The target is an FAD/FMN-containing dehydrogenase from Betaproteobacteria.

Here is its sequence: MQAKTLLPLLFVACSLSAQAQTTPLRAGDALPALTLKDQHDKPAVVPADLRQVVFAADNGGAGLVTGWLDAQPKDWLQQTKRIYLADIHKMPGLITRMFALPKLRDKPYPIVLGREEADLAAFPRKKDCVTLLPVSAGKLGEAVFACDAQSLQGALK

And here is our starting minibinder: GVPVSKEAVKKLEDIANSKDARELLLKLDEEFQSDIAQLPQALEDGAYSKETAEEFMAFYEEFQKVMEDWFAREAANQ

Predicted complex (target, then binder):
């Protein structure tokens, strides 16, 4: 009695796309490496003793931040160990080059730019608000959203 | 009334006077059309202000004049 041996070799080639799932940064997470450039196309300067990230994801949030920063000494971000990140990836390319960037370049303080969708996608955001993220020993604290000039002033004084 | 900046107008003139004017003007027109198509959604998303959109459209009107003038001159020289 000869047993018929059929060895089905099923090679299932699973093409797994290594897609990093972006979840918003949370309190306790490490601050990601900020390998972005400022409005002058210079590498971002991240102080070793960084205490807070100031983040604007849209024009409304950016307007609040510039309203505060324009009233401060030009080196206020450096003096207070803060960094300003602005996500501008939703601006169309020609409008960015011709209108947005010249205005940003006229500011006396550095503005670190997210130019691509993925650049700042992990940062928590709320429409027309500023996201404030404390930093201690390279780790993020609880995000706070400041959604008007008074709230932002109170959080930044 | 939103004026178009002198720097922006000079860039249009430099393009129109260059040896590569046809290629550069057509490429810039593609960029204008792409941005215009995105404009309604970008305004809704809060990416920029209504005033910035108005400035952009004024610049596009200047570009249209430069394009029409350049191609009219080229057609007359053929």
């Amino acid at each position: 009695m000869q047993a018929k041996t059929l060895l089905p070799l099923l090679f299932v080639a699973c093409s797994l796309s290594a897609q990093a799932q972006t979840t918003p940064l949370r309190a306790g997470d490490a601050l990601p490496a900020l390998t972005l450039k400022d409005q002058h196309d210079k590498p971002a300067v991240v102080p070793a003793d960084l205490r807070q990230v100031v983040f604007a994801a849209d024009n409304g949030g950016a307007g609040l931040v510039t309203g505060w920063l324009d009233a401060q000494p030009k080196d206020w971000l450096q003096q207070t160990k803060r960094i300003y990140l602005a996500d501008i990836h939703k601006m169309p390319g020609l409008i960015t080059r011709m209108f947005a960037l010249p205005k940003l370049r006229d500011k006396p303080y550095p503005i670190v730019l997210g130019r691509e969708e993925a650049d700042l996608a992990a940062f928590p955001r709320k429409k027309d608000c500023v996201t404030l993220l404390p930093v201690s020993a390279g780790k993020l604290g609880e995000a706070v959203f400041a959604c008007d000039a008074q709230s932002l002033q109170g959080a930044l004084k | 009334g939103v004026p178009v900046s002198k720097e922006a107008v000079k860039k249009l003139e430099d393009i129109a006077n260059s040896k590569d004017a046809r290629e550069l003007l057509l490429k810039l027109d593609e960029e204008f059309q792409s941005d215009i198509a995105q404009l309604p959604q970008a305004l809704e998303d809060g990416a920029y202000s209504k005033e910035t959109a108005e400035e952009f459209m004024a610049f596009y009107e200047e570009f249209q004049k430069v394009m029409e003038d350049w191609f009219a001159r080229e057609a007359a020289n053929q």

Every structure and binding change we discuss is a computer prediction, and none has been measured.

## Design 1: Asp35Trp

When we introduce Asp35Trp into the starting binder, our first baseline, predicted binding declines sharply. Asp35, on the binder's second helix, rests against the target's Pro92 and Leu94 and hydrogen-bonds to the backbone of Gly93, Leu94 and Ile95. These three begin a target helix, where exposed amides suit a carboxylate. Tryptophan cannot accept those bonds and may fit poorly, but the variant has no reliable placement to inspect.

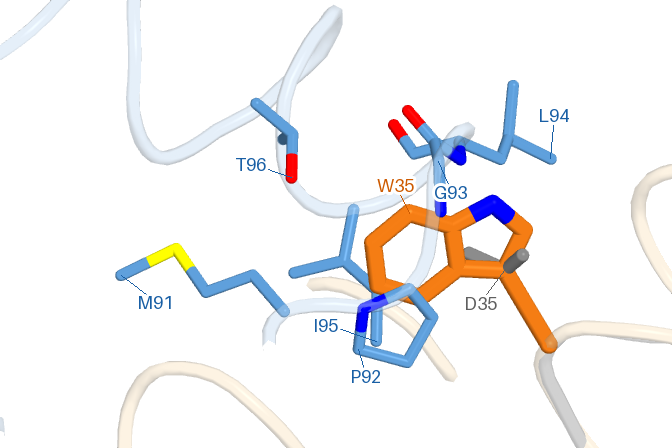
Asp35Trp is overlaid on the baseline pose, with the old side chain gray, the new one orange, and target residues Met91 through Thr96 blue. In every panel, a dashed line is a polar contact in that particular model; the text counts only contacts that most of the models share.

## Design 2: Asp45Asn

We would expect the Asp45Asn variant to bind far more weakly than the baseline. Asp45, at the end of the binder's second helix, lies against the target's Lys90 and forms a salt bridge with it. Asparagine has a similar shape without the charge, so the charge probably matters, though the new complex is uncertain.

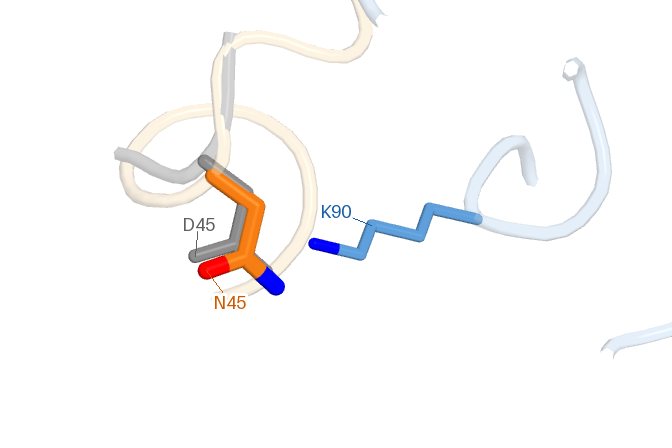
Asp45Asn appears with the target's Lys90.

## Design 3: Ala8His

Ala8His brings a large gain in predicted affinity. Ala8, on the binder's first helix, only grazes the target's Met98. Histidine reaches both Met98 and Phe99 and hydrogen-bonds to the Met98 backbone, while the binder's Lys11 also settles against Met98. A ring with polar nitrogens seems well suited to covering greasy side chains beside exposed backbone. This becomes our baseline.

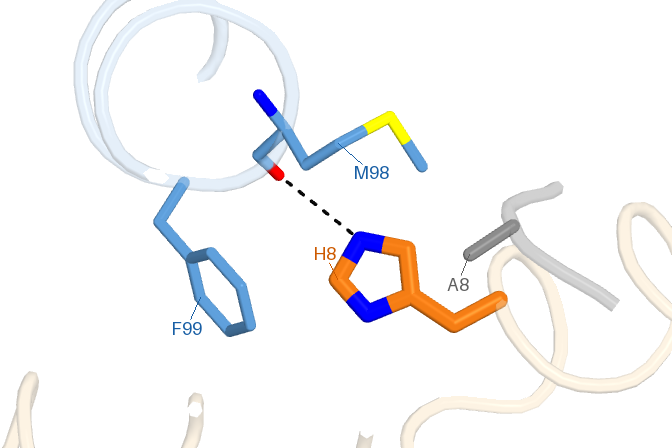
Here is Ala8His beside the target's Met98 and Phe99.

## Design 4: Glu31Lys

With Glu31Lys, the modelled interaction loses strength against the baseline. Glu31, on the binder's second helix, makes a salt bridge to the target's Arg97. Lysine puts a positive charge near that arginine, presumably turning attraction into repulsion. We keep glutamate.

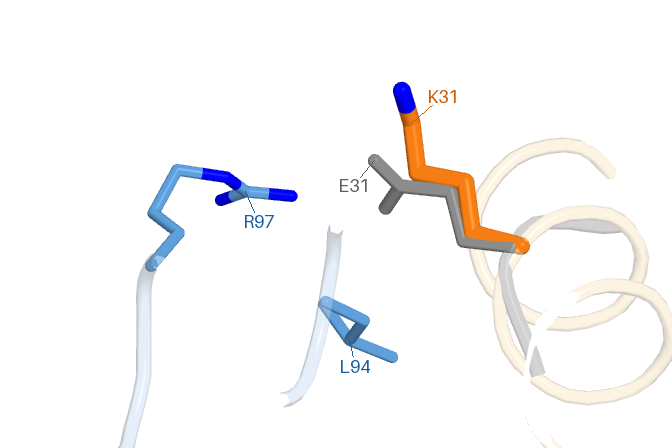
Glu31Lys is shown with the target's Leu94 and Arg97.

## Design 5: Asp35Gly/Gly46Gln

Against the baseline, Asp35Gly/Gly46Gln is predicted to leave us a much poorer binder. Gly35 loses the bonds to the target's helix, and the binder's Ala42 leaves the target's Pro92. In the binder's loop, Gln46 retains glycine's backbone hydrogen bond to the target's Asn59 and adds contacts with Asp58 and Asp128. The binder's Thr52 also gains a bond to the target's Lys103. Losing aspartate may outweigh these additions, but we cannot separate the substitutions.

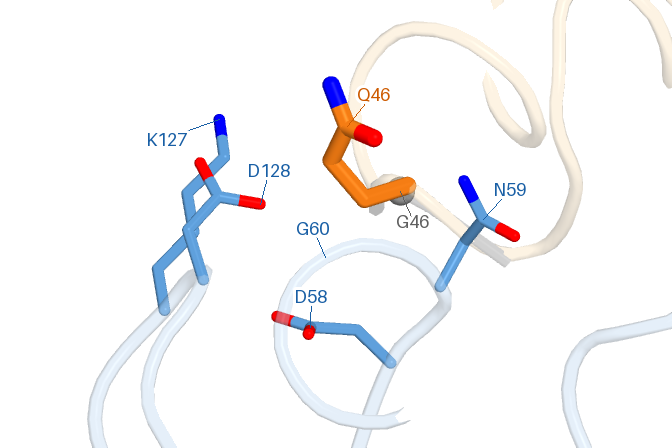
We see Gly46Gln with target residues including Asp58, Asn59 and Asp128.

## Design 6: Asp35Asn/Phe56His

When Asp35Asn/Phe56His enters the baseline, predicted binding falls steeply. Phe56, on the binder's third helix, sits against a hydrophobic patch made of the target's Leu94, Ile95 and Phe99. Histidine is more polar, while asparagine removes the charge facing the target's backbone. Either could hurt, and there is no dependable structure to consult.

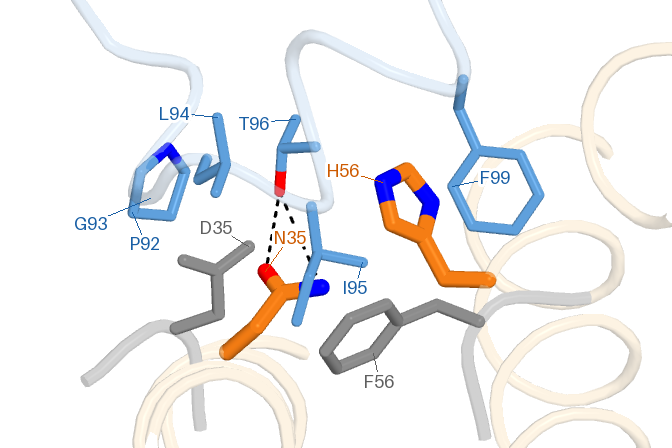
Asp35Asn/Phe56His appears with target residues Pro92 through Thr96 and Phe99.

## Design 7: Asp45Glu/Phe56Asp

We would expect Asp45Glu/Phe56Asp to hold the target much more loosely than the baseline does. Glutamate preserves the charge that pairs with the target's Lys90, on a longer arm. Aspartate would bring a charge into the hydrophobic patch, where shedding water is costly. That seems the likelier problem, but both changes come together and the binder's placement is unclear.

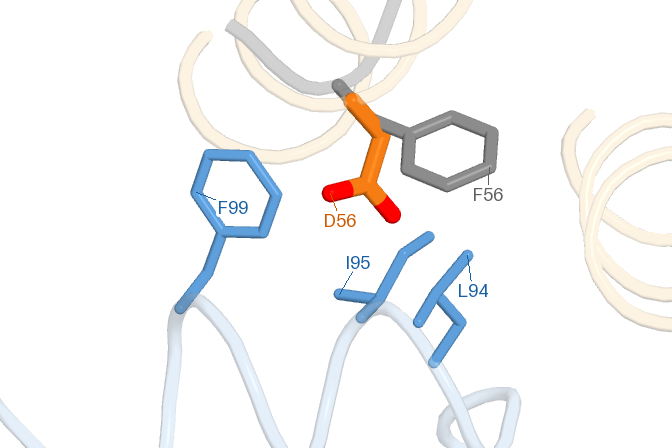
Phe56Asp is overlaid on the baseline pose beside the target's Leu94, Ile95 and Phe99.

## Design 8: Gly46Asp/Phe56Asp

Gly46Asp/Phe56Asp gives a large loss of predicted affinity. Again we remove the ring covering the hydrophobic patch, and again no trustworthy arrangement emerges. Replacing glycine could also strain the binder's loop. Suspicion grows around the binder's Phe56, although none of these designs changes it alone.

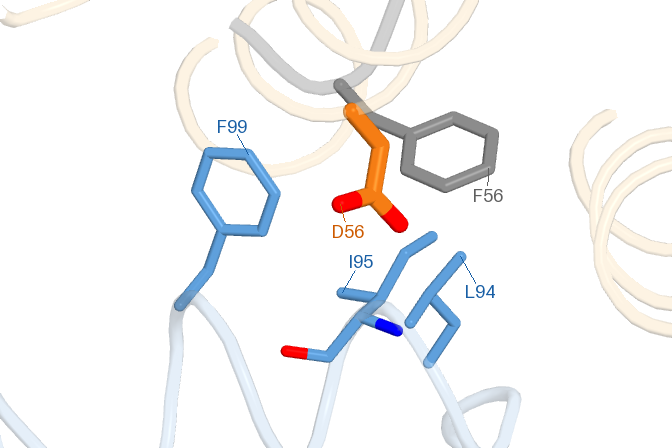
This variant's Phe56Asp is placed on the baseline pose with the target's Leu94, Ile95 and Phe99.

## Design 9: Ala47Lys

The interaction modelled for Ala47Lys loses a great deal of strength against the baseline. Either residue at this loop position touches the target's Lys90, but with lysine there, the binder's Asp45 loses both its packing and its salt bridge to Lys90. The added positive charge plausibly disturbs that neighbouring pair.

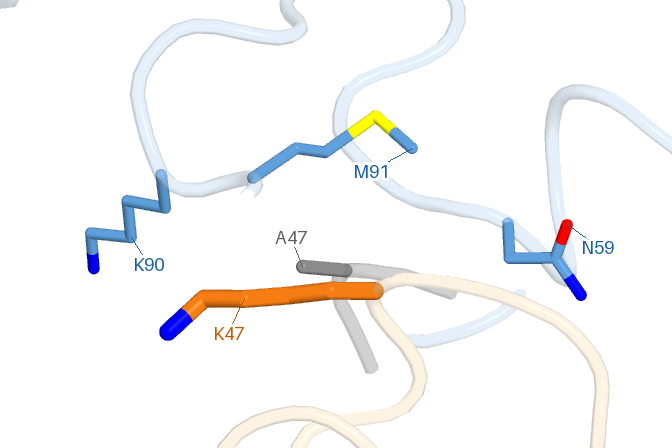
Here is Ala47Lys with the target's Asn59, Lys90 and Met91.

## Design 10: Val9Lys/Lys11Tyr

Against the baseline, Val9Lys/Lys11Tyr is predicted to make a better binder. Both substitutions lie on the first helix. Position 9 has no consistent target contact before or after, while position 11 stays against the target's Met98. An aromatic ring may offer methionine a better surface, though we cannot credit either change alone. We carry both forward, alongside His8.

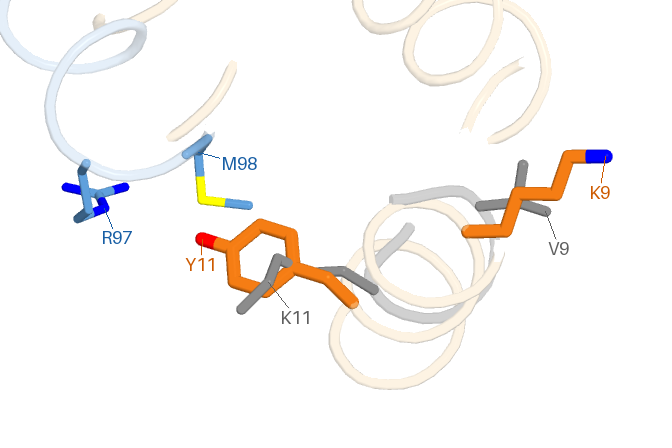
Val9Lys/Lys11Tyr is shown with the target's Arg97 and Met98.

## Design 11: Leu28Tyr/Ala47Glu

When we add Leu28Tyr/Ala47Glu to this baseline, computed binding drops sharply. Tyr28, on the binder's second helix, meets the target's Leu94 as leucine does. The binder's Ala47 nestles against the target's Lys90 and Met91, whereas glutamate only skims them. The binder's Ala42 and Asp45 also lose packing. This suggests trouble around the loop, without clearing the tyrosine.

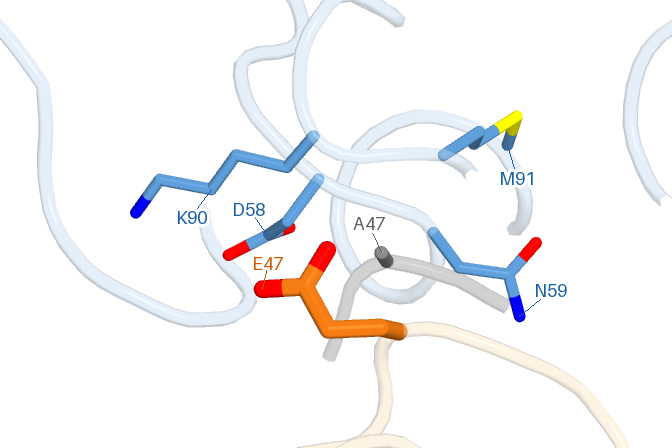
Ala47Glu appears among the target's Asp58, Asn59, Lys90 and Met91.

## Design 12: Glu31Gln/Ala47Glu

Compared with the baseline, Glu31Gln/Ala47Glu is expected to bind far more weakly. Glutamine touches the target's Leu94 and trades the salt bridge with Arg97 for a hydrogen bond. Glutamate at 47 again makes only glancing contacts, and the binder's Asp45 loses its hold on the target's Lys90. Both missing salt bridges may contribute.

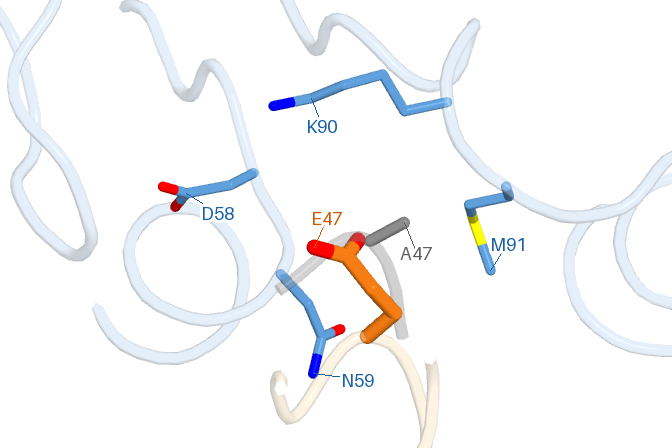
We see this variant's Ala47Glu with the target's Asp58, Asn59, Lys90 and Met91.

## Design 13: His8Phe

For His8Phe, the prediction is a large affinity loss. Phenylalanine still lies against the target's Met98 and Phe99, but it cannot make histidine's hydrogen bond to the Met98 backbone. Since this substitution comes alone, we can reasonably infer that the polar bond supplies much of histidine's value.

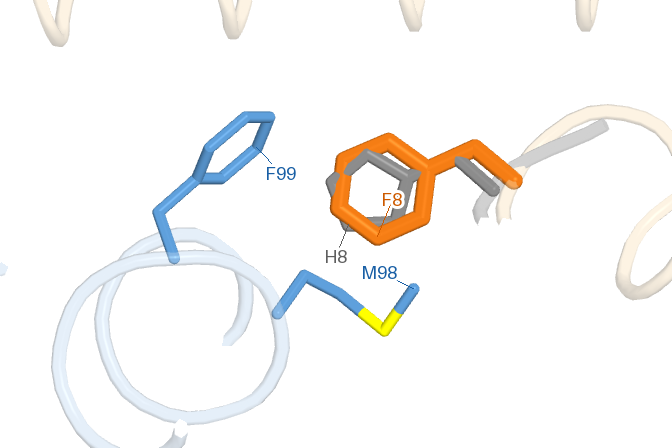
His8Phe is drawn beside the target's Met98 and Phe99.

## Design 14: Asp35Tyr

With Asp35Tyr, the predicted interaction keeps roughly the baseline's strength. Tyrosine gives up the backbone hydrogen bonds and lies across the target's Pro92, Leu94 and Ile95. The binder's Leu28 and Gln38 lose packing, and its Glu31 loses the salt bridge. Ring packing may compensate, but the contacts do not explain why tyrosine is tolerated when tryptophan, in the starting binder, is not. We retain aspartate.

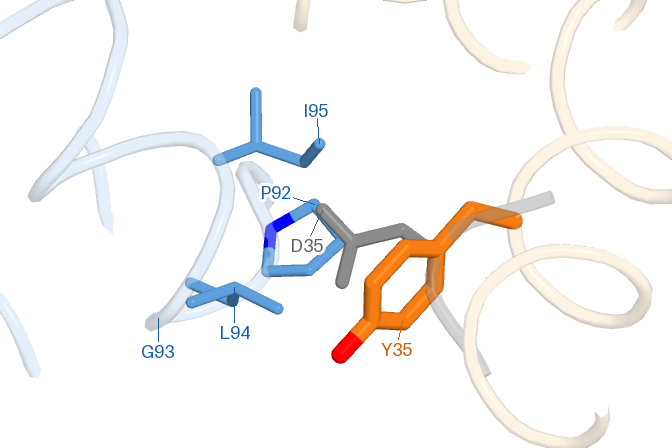
Here is Asp35Tyr with target residues Pro92 through Ile95.

## Design 15: Asp35Glu/Tyr48Gln

Asp35Glu/Tyr48Gln is predicted to yield a far poorer binder than the baseline. Glutamate preserves the hydrogen bonds to the target's helix. In the binder's loop, Tyr48 leans on the target's Pro92, whereas glutamine merely brushes Asn59, Met91 and Ile95. The cost could come from losing the ring, accommodating the longer acid, or both.

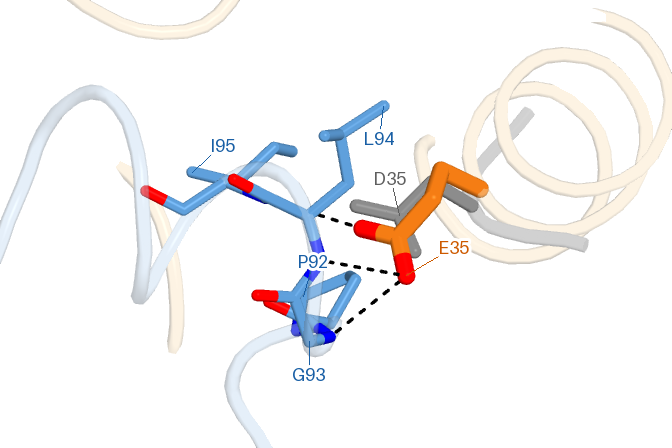
Asp35Glu appears with target residues Pro92 through Ile95.

## Design 16: Ala47Asn

When Ala47Asn goes into the baseline, predicted binding declines. Asparagine stays against the target's Lys90 but loses Met91. Although the binder's Glu31 gains contact with the target's Leu94, the binder's Asp45 again loses its salt bridge. Basic, acidic and neutral replacements at 47 all accompany lost Asp45 contacts, suggesting that space here is tight.

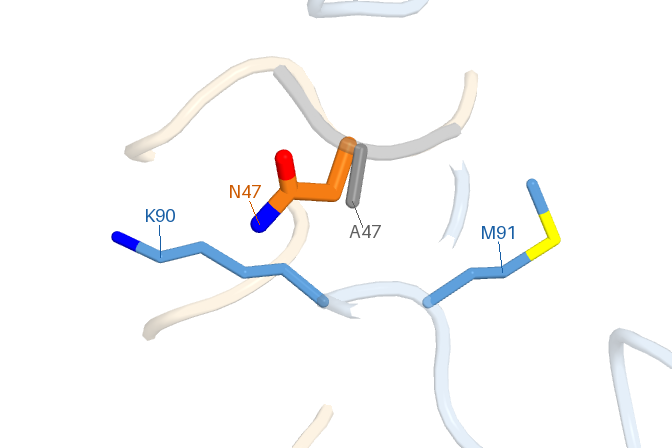
Ala47Asn is shown with the target's Lys90 and Met91.

## Design 17: Leu39Met

We would expect Leu39Met to bind more tightly than the baseline. Leu39, on the binder's second helix, scarcely reaches the target's Ile95, and methionine makes no persistent target contact. Elsewhere, the binder's Glu31 gains packing against the target's Leu94. A small adjustment of the helices is possible, but the contacts leave the gain largely unexplained. Met39 joins the baseline.

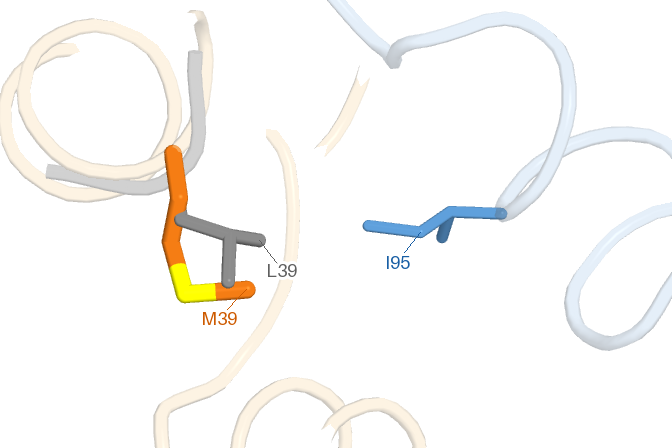
We see Leu39Met with the target's Ile95.

## Design 18: Phe32Ser/Asp45Lys

Phe32Ser/Asp45Lys produces a large drop in predicted affinity. Phe32, on the binder's second helix, covers the target's Leu94, which serine hardly reaches. Lysine at 45 replaces the salt bridge to the target's Lys90 with a like charge. The binder's Asp35 and Thr52 gain contacts, while its Tyr11 and Ala42 lose some. Both substitutions look costly, but their shares are unknown.

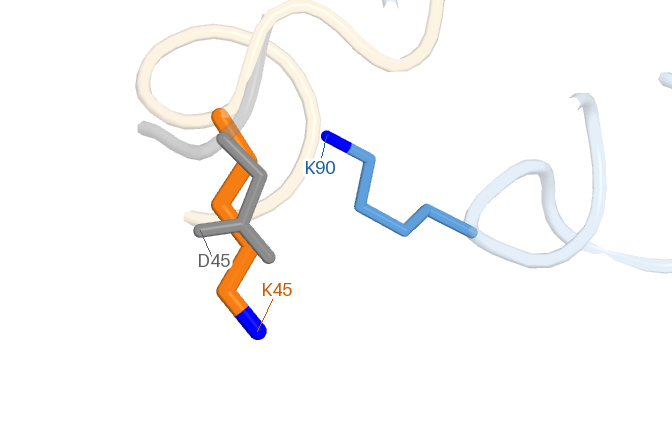
Asp45Lys is drawn with the target's Lys90.

## What the target wants

Our best design is Ala8His/Val9Lys/Lys11Tyr/Leu39Met, with a confidently modelled interface and far stronger predicted binding than the start.

Here is its sequence: GVPVSKEHKKYLEDIANSKDARELLLKLDEEFQSDIAQMPQALEDGAYSKETAEEFMAFYEEFQKVMEDWFAREAANQ

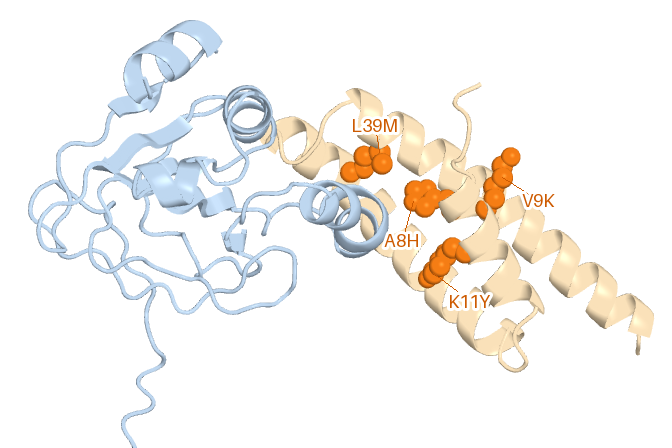
The whole complex shows the target in pale blue and the binder in pale orange, with side chains that differ from the start as orange spheres.

The predictions favor hydrophobic cover for the target's Leu94, Ile95, Met98 and Phe99, supplied here by the binder's Leu28, Phe32, Phe56 and Phe59. The binder's Gln38, Ala42 and Tyr48 surround the target's Pro92. Our evidence for these positions comes from contacts and, for some, paired substitutions.

Around that patch, they favor well-placed polar groups. Binder position 8 does best with histidine, which both packs and bonds to the target's backbone. Aspartate at 35 suits the start of the target's helix, though tyrosine does about as well. Acids at binder positions 31 and 45 pair with the target's Arg97 and Lys90, and an untested one at 55 pairs with Lys103. In the binder's loop, Gly46 offers its backbone to the target's Asn59, and position 47 favors small alanine.

They also favor the binder's Met39, away from direct contact, and its Lys9 and Tyr11 together, with the tyrosine touching the target's Met98 and hydrogen-bonding to Arg97. They steer us away from positive charges facing the target's Lys90 or Arg97, tryptophan at binder position 35, larger side chains at 47, and polar replacements for the aromatic rings on the hydrophobic patch.